Researcher: A glutamate on one of the target's helices meets both a serine and an arginine from our nanobody. The target is a HicB family antitoxin from a type II toxin-antitoxin system of Blautia.

Its sequence is: MNYSVILKYSSTDQCYIISVPDLPGCMADGNTPNEAYENIKTVIEEYIEAAHMEDRKIPEPSFGNEL

The starting nanobody, our first baseline, is: QVQLVESGGGLVQPRGSLRLSCAASGFSFSVRRMSWYRQAPGKEREMVSTISHKHGNTNYSDSVKGRFTISRDNAKNTVYLHMNSLKPEDTAVYYCNALGYYPAPWGQGTQVTVSS

Predicted starting complex, target first:
């Protein structure tokens, strides 16, 4: 399942922050855009695994589909 | 099984120092932003400091900036909070958290008490 991501630079943290709009609380960071993207892939996998282990529903990817 | 175990708290005199530790397990620690929070009696839990997935990219609340230092050791899956120049208003239960995990895992915390 492919989720949309939002990548932004945080001047406060001096790093890139990447988040998943459809998955509340799912975020990662990196010193470069590529590093943030590699890290969020791991975080998404663990987020989904934890939800399945807890029988929680996971929102389907929907962000940005109207673009 | 995500677990976060805080330790290192205690009773300390004003202007004293403490080092808190947070041992993490059950998730990919090295790719996660880690944060320290604190909660004083009757107050909401507040952010104290954050550190990106690598050492060096840190942020602090105004109330602790210049006095507290966050660090991490990815080989030990541990995040630290070095607290210097402690004040009575720093009295609280301190918690760490691994951002990006839902629901956010909270440990039992570690009590820091600064005598007045």
């Amino acid at each position: 399942m492919n989720y949309s991501v939002i990548l932004k630079y945080s001047s406060t943290d001096q790093c890139y922050i990447i988040s998943v709009p459809d998955l509340p609380g799912c975020m990662a960071d990196g010193n470069t855009p590529n590093e943030a993207y590699e890290n969020i892939k791991t975080v998404i996998e663990e987020y989904i695994e934890a939800a399945h282990m807890e029988d929680r529903k996971i929102p389907e990817p929907s962000f940005g589909n109207e673009l | 099984q995500v677990q976060l175990v805080e330790s290192g708290g205690g009773l300390v005199q004003p202007r004293g120092s403490l080092r808190l530790s947070c041992a993490a397990s059950g998730f990919s620690f090295s790719v996660r932003r880690m944060s320290w929070y604190r909660q004083a009696p009757g107050k909401e839990r507040e952010m104290v400091s954050t550190i990106s997935h690598k050492h060096g990219n840190t942020n602090y609340s105004d109330s602790v900036k210049g006095r507290f230092t966050i660090s991490r050791d990815n080989a030990k899956n541990t995040v630290y909070l070095h607290m210097n120049s402690l004040k009575p208003e720093d009295t609280a239960v301190y918690y760490c958290n691994a951002l990006g995990y839902y629901p956010a895992p909270w440990g039992q915390g570690t009590q820091v008490t600064v005598s007045s």

Modeller: That is the target's Glu46, numbering each chain sequentially. All the structures and outcomes here are computed, and none rests on a measured affinity.

Researcher: In the binder's CDR1, Ser28 hydrogen-bonds to Glu46 through both backbone and side chain. Does Ser28→Leu bring stronger binding than the baseline?

Modeller: No, predicted binding weakens. The mutant has no reliable placement on the target. Leucine cannot donate a side-chain hydrogen bond, and probably makes a poor neighbour for the carboxylate.

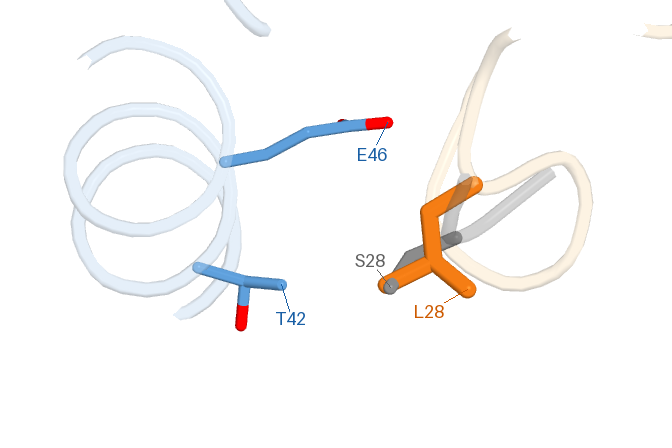
Ser28→Leu near target Thr42 and Glu46, with the old side chain gray, the new one orange and target residues blue. Here and below, any dashes link polar atoms that lie close in one sampled model; only those that persist from model to model count as bonds in the text.

Researcher: Does the smaller change Ser28→Ala, at that same Glu46 contact, tend to improve or spoil binding?

Modeller: It is predicted to spoil it, again leaving the pose uncertain. Alanine adds no bulk, so the missing hydroxyl is the likelier explanation for both results.

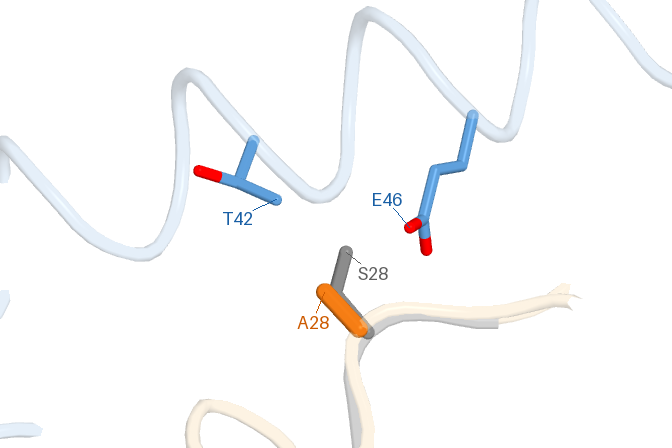
Ser28→Ala near target Thr42 and Glu46.

Researcher: The binder's Val31 packs on target Asn39 and Thr42. In CDR2, His53 hydrogen-bonds to Asp29 and Glu35, while Asn57 and Asn59 graze the region around Asp13. How would you classify Val31→Ser, His53→Arg, Asn57→Arg and Asn59→His together?

Modeller: As strongly affinity-reducing in the prediction, with no dependable pose. Arginines might seem suited to this acidic surface, but they also need room. No single change can be blamed.

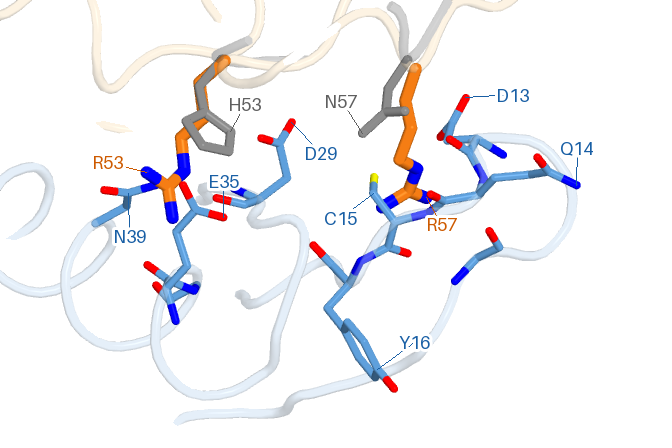
His53→Arg and Asn57→Arg laid onto the baseline pose, near target Asp13, Asp29 and Glu35.

Researcher: In CDR3, Tyr102 rests against target Tyr47 and Arg56, and its backbone hydrogen-bonds to Arg56. Would you expect Tyr102→Arg to destabilise the complex?

Modeller: Yes, the complex is likely destabilised, and its geometry becomes unclear. A plausible reason is that a positive charge replaces a neutral ring beside the positive Arg56.

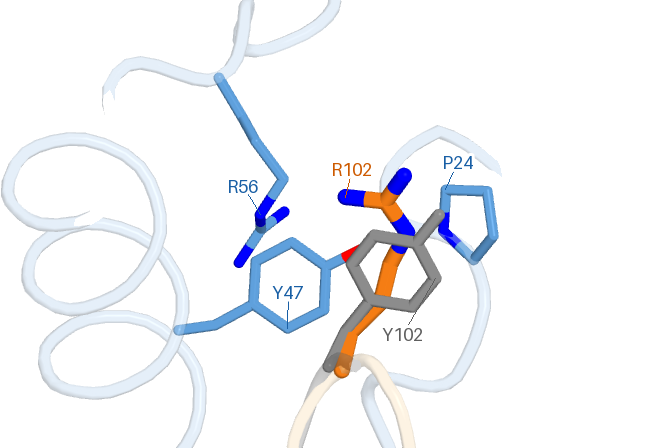
Tyr102→Arg near target Pro24, Tyr47 and Arg56.

Researcher: The binder's Arg33, in CDR1, forms salt bridges with target Asp13 and Asp29. Would Arg33→Asn be preferred over the baseline?

Modeller: No, the baseline is predicted to bind far better, and the mutant finds no convincing pose. Asparagine is neutral and presumably too short to span those aspartates. As a lone change, it points to Arg33 as an anchor.

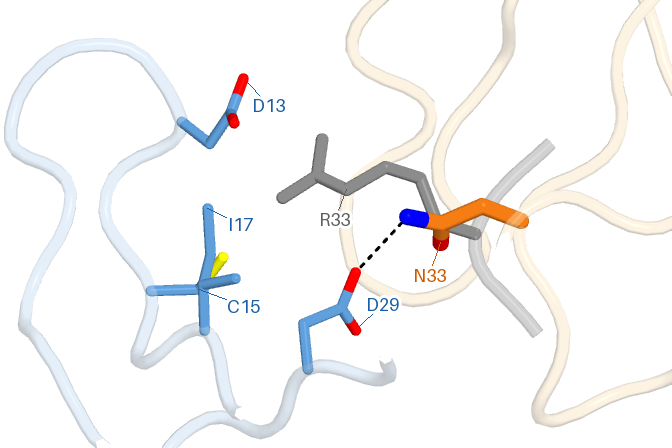
Arg33→Asn near target Asp13 and Asp29.

Researcher: Back at the ring against Tyr47 and Arg56, how does Tyr102→Leu compare with the baseline in affinity?

Modeller: It falls short in the prediction, with no trustworthy pose. Leucine keeps some hydrophobic character, but this baseline may depend on the broad face of the ring.

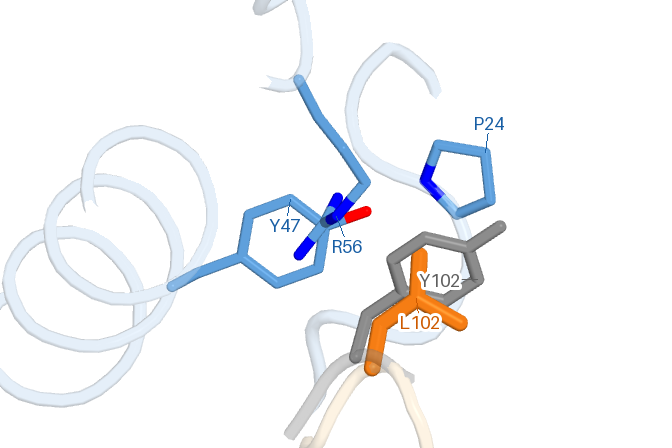
Tyr102→Leu near target Pro24, Tyr47 and Arg56.

Researcher: The binder's Arg32 packs on Val43 and forms a salt bridge with Glu46, and Lys54 pairs with Glu35. Do Arg32→Asn and Lys54→Arg strengthen binding when combined with Ser28→Phe and Tyr102→Glu, at the Glu46 and Tyr47 contacts?

Modeller: No, predicted binding weakens and the placement is unresolved. Two partners of Glu46 and the ring at 102 go at once, so their effects cannot be separated.

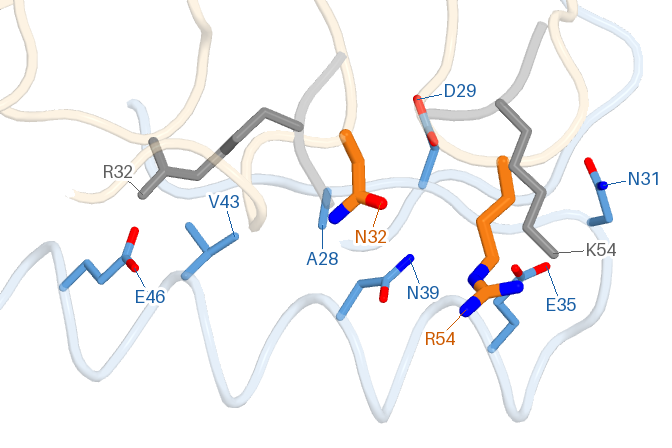
Arg32→Asn and Lys54→Arg laid onto the baseline pose, near target Glu35, Val43 and Glu46.

Researcher: Ser28 still bonds to Glu46, and CDR3's Tyr101 only brushes Gly25, Glu46 and Ala50. Do Ser28→Thr and Tyr101→Phe together improve or spoil binding?

Modeller: They are predicted to improve it greatly, and this mutant becomes the baseline. Thr28 keeps the hydrogen bonds to Glu46 and adds packing on Thr42, as its extra methyl group allows. Phe101 settles against Glu46 and Ala50, perhaps more easily without a hydroxyl to accommodate. Either change, or both, could be responsible.

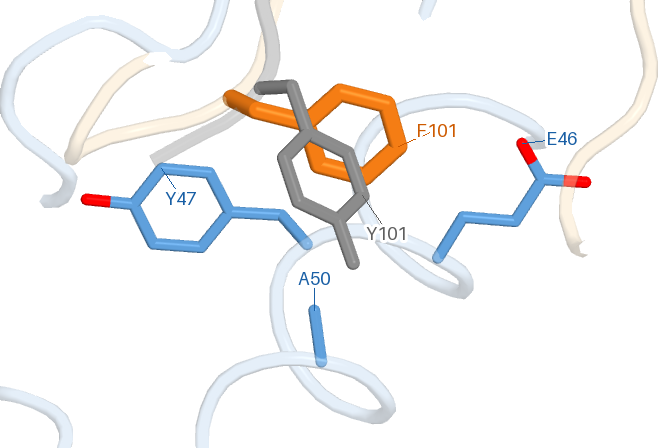
Tyr101→Phe near target Glu46, Tyr47 and Ala50.

Researcher: The binder's Gly100 now lies in light contact with target Gly25, Cys26, Met27, Val43 and Tyr47. How would you classify Gly100→Tyr combined with Thr28→Asn, at the Thr42 and Glu46 contact?

Modeller: As sharply affinity-reducing, by prediction, and no pose is credible. A ring may not fit where glycine sits, though losing threonine's hydroxyl and methyl could also matter.

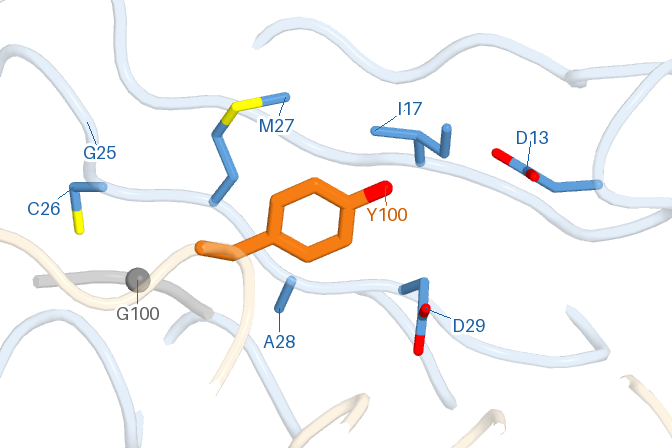
Gly100→Tyr near target Gly25, Cys26 and Met27.

Researcher: His53 hydrogen-bonds to Asp29 and Glu35 and packs against both, as well as Gly30. Would His53→Ser destabilise the complex?

Modeller: No, the complex is likely stabilised, and Ser53 is carried forward. It hydrogen-bonds to Asp29 through both backbone and side chain. Although the Glu35 contact goes, a small polar residue may let CDR2 sit more comfortably against the target's strand.

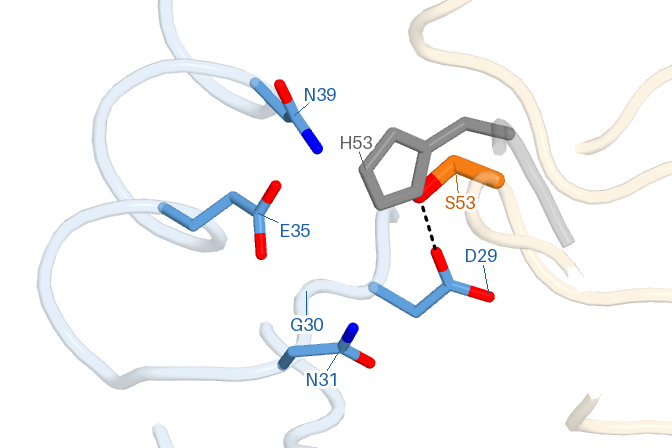
His53→Ser near target Asp29, Gly30 and Glu35.

Researcher: In this baseline, Asn57 hydrogen-bonds to the backbone of target Asp13 and Gln14, and Phe101 packs on Glu46 and Ala50. Would Asn57→Gly with Phe101→Leu be preferred?

Modeller: No, the baseline is expected to bind better. Gly57 makes no lasting contact, and Leu101 merely skims Gly25. The binder's Leu99 gains packing on Ala28, which apparently cannot offset those losses.

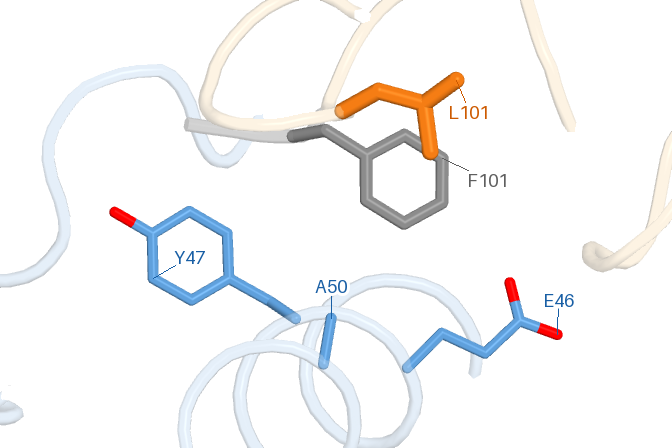
Phe101→Leu near target Glu46, Tyr47 and Ala50.

Researcher: Val31 packs on Asn39 and Thr42, and Lys54 on Glu35. Asn59 hydrogen-bonds to Asp13, and Tyr102 contacts Tyr47 and Arg56. How does a mutant with Val31→Leu, Lys54→Leu, Asn59→Lys and Tyr102→Ile compare?

Modeller: It falls far short in predicted affinity. Leu31 keeps the same partners, and Leu54 finds packing around Cys15 and Asn31. But Lys59 loses the Asp13 hydrogen bond, and Ile102 trades Tyr47 and Arg56 for Pro24. The unchanged Thr28 and Phe101 also lose some packing, which suggests a wider shift in fit.

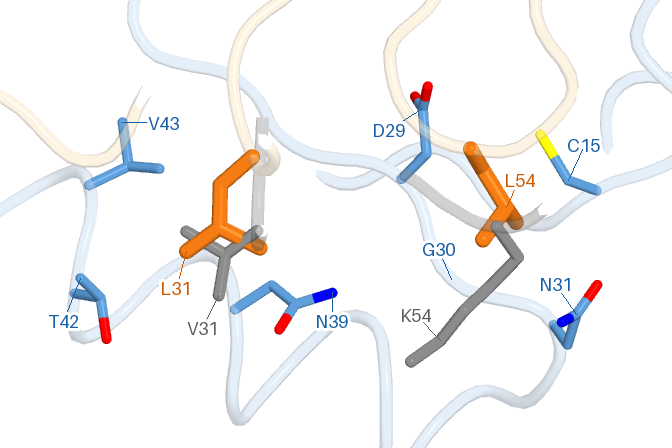
Val31→Leu and Lys54→Leu near target Cys15, Asn31, Asn39 and Thr42.

Researcher: Tyr102 still packs on Tyr47, with its backbone bonded to Arg56. Does Tyr102→Leu strengthen binding on the present baseline?

Modeller: No, predicted binding is about the same, and tyrosine stays. Leu102 packs on Pro24 instead and preserves the backbone bond. This change was harmful earlier, so the improved interface may depend less on the ring.

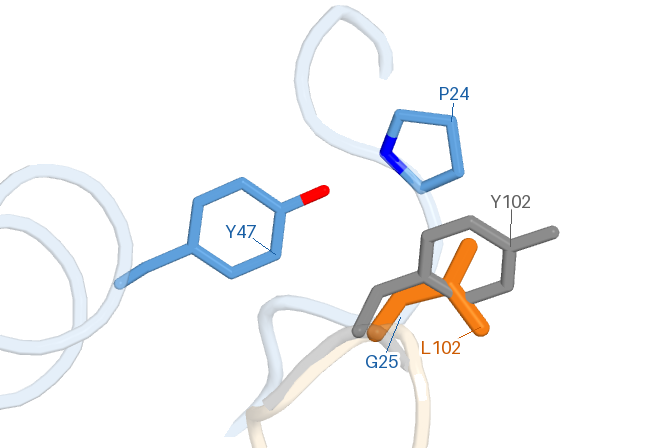
Tyr102→Leu near target Pro24, Gly25 and Tyr47.

Researcher: Gly100 has only its faint contacts around Gly25, Met27 and Val43. Does Gly100→Asn alone improve or spoil binding?

Modeller: It is predicted to spoil it. Asn100 hydrogen-bonds to the backbone of Gly25 and Met27 and packs on Val43, and Phe101 reaches Tyr47. However, Leu99 leaves Met27 and Tyr102 leaves Tyr47. A side chain here seems to displace its CDR3 neighbours, at a cost the new bonds do not repay.

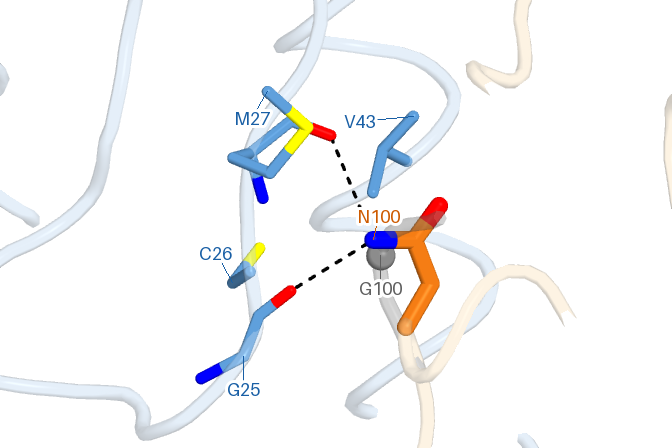
Gly100→Asn near target Gly25, Met27 and Val43.

Researcher: How would you classify Gly100→Ile at that same spot, together with Arg32→Phe, which replaces the residue on Val43 and Glu46?

Modeller: As heavily affinity-reducing in the prediction. Phe32 packs on Val43 and Glu46 but offers the carboxylate no polar partner. Ile100 makes only glancing contact with Gly25 and Tyr47, and Leu99 again loses Met27. Both changes are suspects.

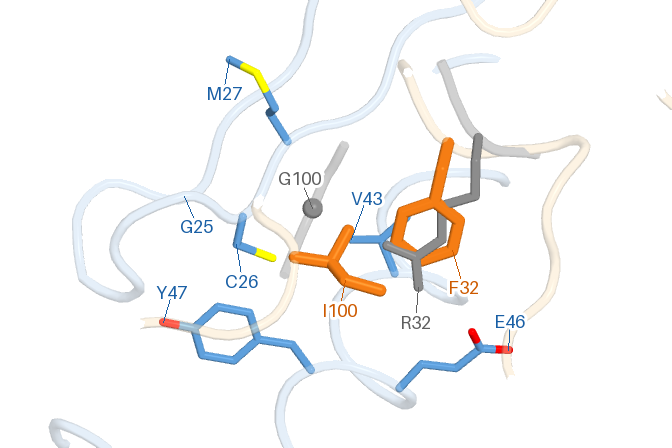
Gly100→Ile and Arg32→Phe near target Gly25, Val43, Glu46 and Tyr47.

Researcher: The binder's Phe27, in CDR1, just grazes Glu46. Would Phe27→Leu destabilise the complex when paired with Gly100→Thr, beside Gly25 and Met27?

Modeller: Yes, it is likely much less stable. Leu27 stays marginal, while Thr100 packs on Met27 and Leu99 loses that contact once more. This fits a need for glycine, although Phe27 might also support its own loop.

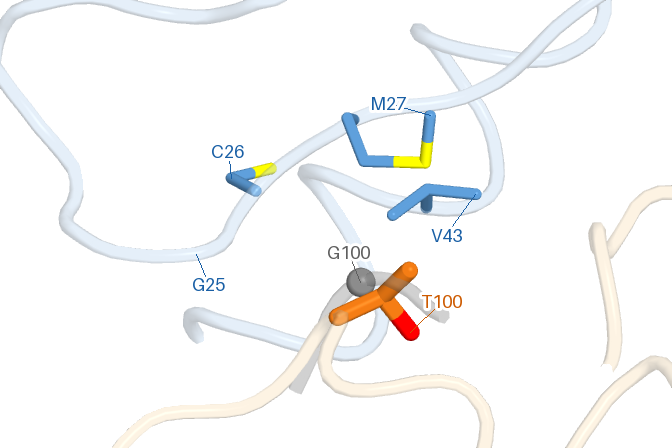
Gly100→Thr near target Gly25, Met27 and Val43.

Researcher: Arg32 retains its Val43 packing and Glu46 salt bridge. In CDR2, Ser52 brushes Asp29, Lys54 packs on Glu35, and His55 has no regular target contact. Would Arg32→Tyr, Ser52→Thr, Lys54→Ser and His55→Gly together be preferred?

Modeller: Yes, this mutant is predicted to bind better and becomes the baseline. Tyr32 packs on Val43 and, unlike phenylalanine, hydrogen-bonds to Glu46. Thr52 packs on Asp29, Ser54 hydrogen-bonds to Asn31, and Gly55 stays clear of the target. Tyr102 and Pro103 gain packing on Arg56 and Glu54 respectively, though Leu99 loses Met27 and Phe101 loses Glu46. The gain belongs to the set, and it suggests that the Glu46 salt bridge is replaceable.

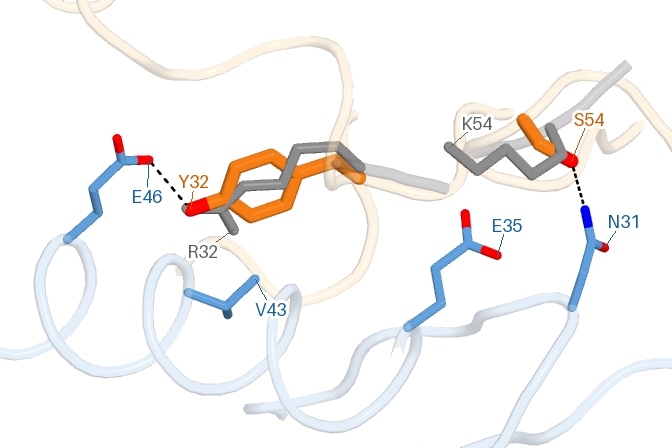
Arg32→Tyr and Lys54→Ser near target Asn31, Glu35, Val43 and Glu46.

Researcher: Which design is best overall?

Modeller: That last mutant, which has a confidently modelled interface and is predicted to bind far better than the start. It carries Ser28→Thr, Arg32→Tyr, Ser52→Thr, His53→Ser, Lys54→Ser, His55→Gly and Tyr101→Phe.

Its sequence is: QVQLVESGGGLVQPRGSLRLSCAASGFTFSVYRMSWYRQAPGKEREMVSTITSSGGNTNYSDSVKGRFTISRDNAKNTVYLHMNSLKPEDTAVYYCNALGFYPAPWGQGTQVTVSS

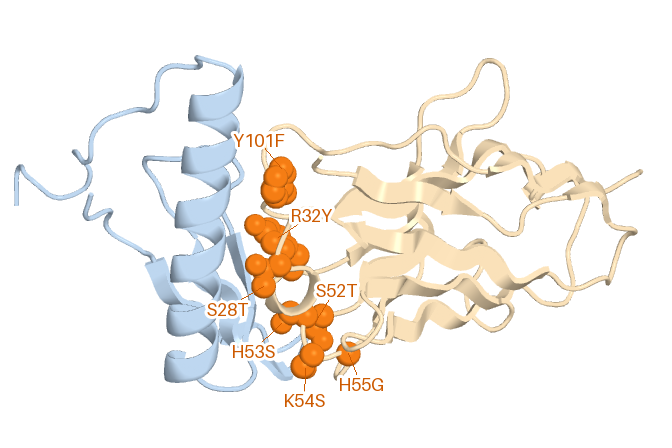
The whole final complex, with the target pale blue, the binder pale orange and side chains that differ from the start as orange spheres.

Researcher: What does this target want from a binder?

Modeller: The predictions favor hydrogen-bond donors that also pack beside the target's Glu46: the binder's Thr28 against Thr42 and Tyr32 against Val43, with Val31 resting on Asn39 and Thr42. They favor a long positive side chain, Arg33, between Asp13 and Asp29. In CDR2, small hydroxyl-bearing residues suit Asp29 and Asn31, most clearly Ser53, while Asn57 and Asn59 hold Asp13.

In CDR3 they favor Gly100, then Phe101 on Ala50 and Tyr102 against Tyr47 and Arg56, though leucine can serve at 102 in a stronger interface. They argue against removing the hydroxyl at 28, swapping Arg33 for a short neutral residue, putting a positive charge at 102, or adding a side chain at 100, even one that makes new hydrogen bonds.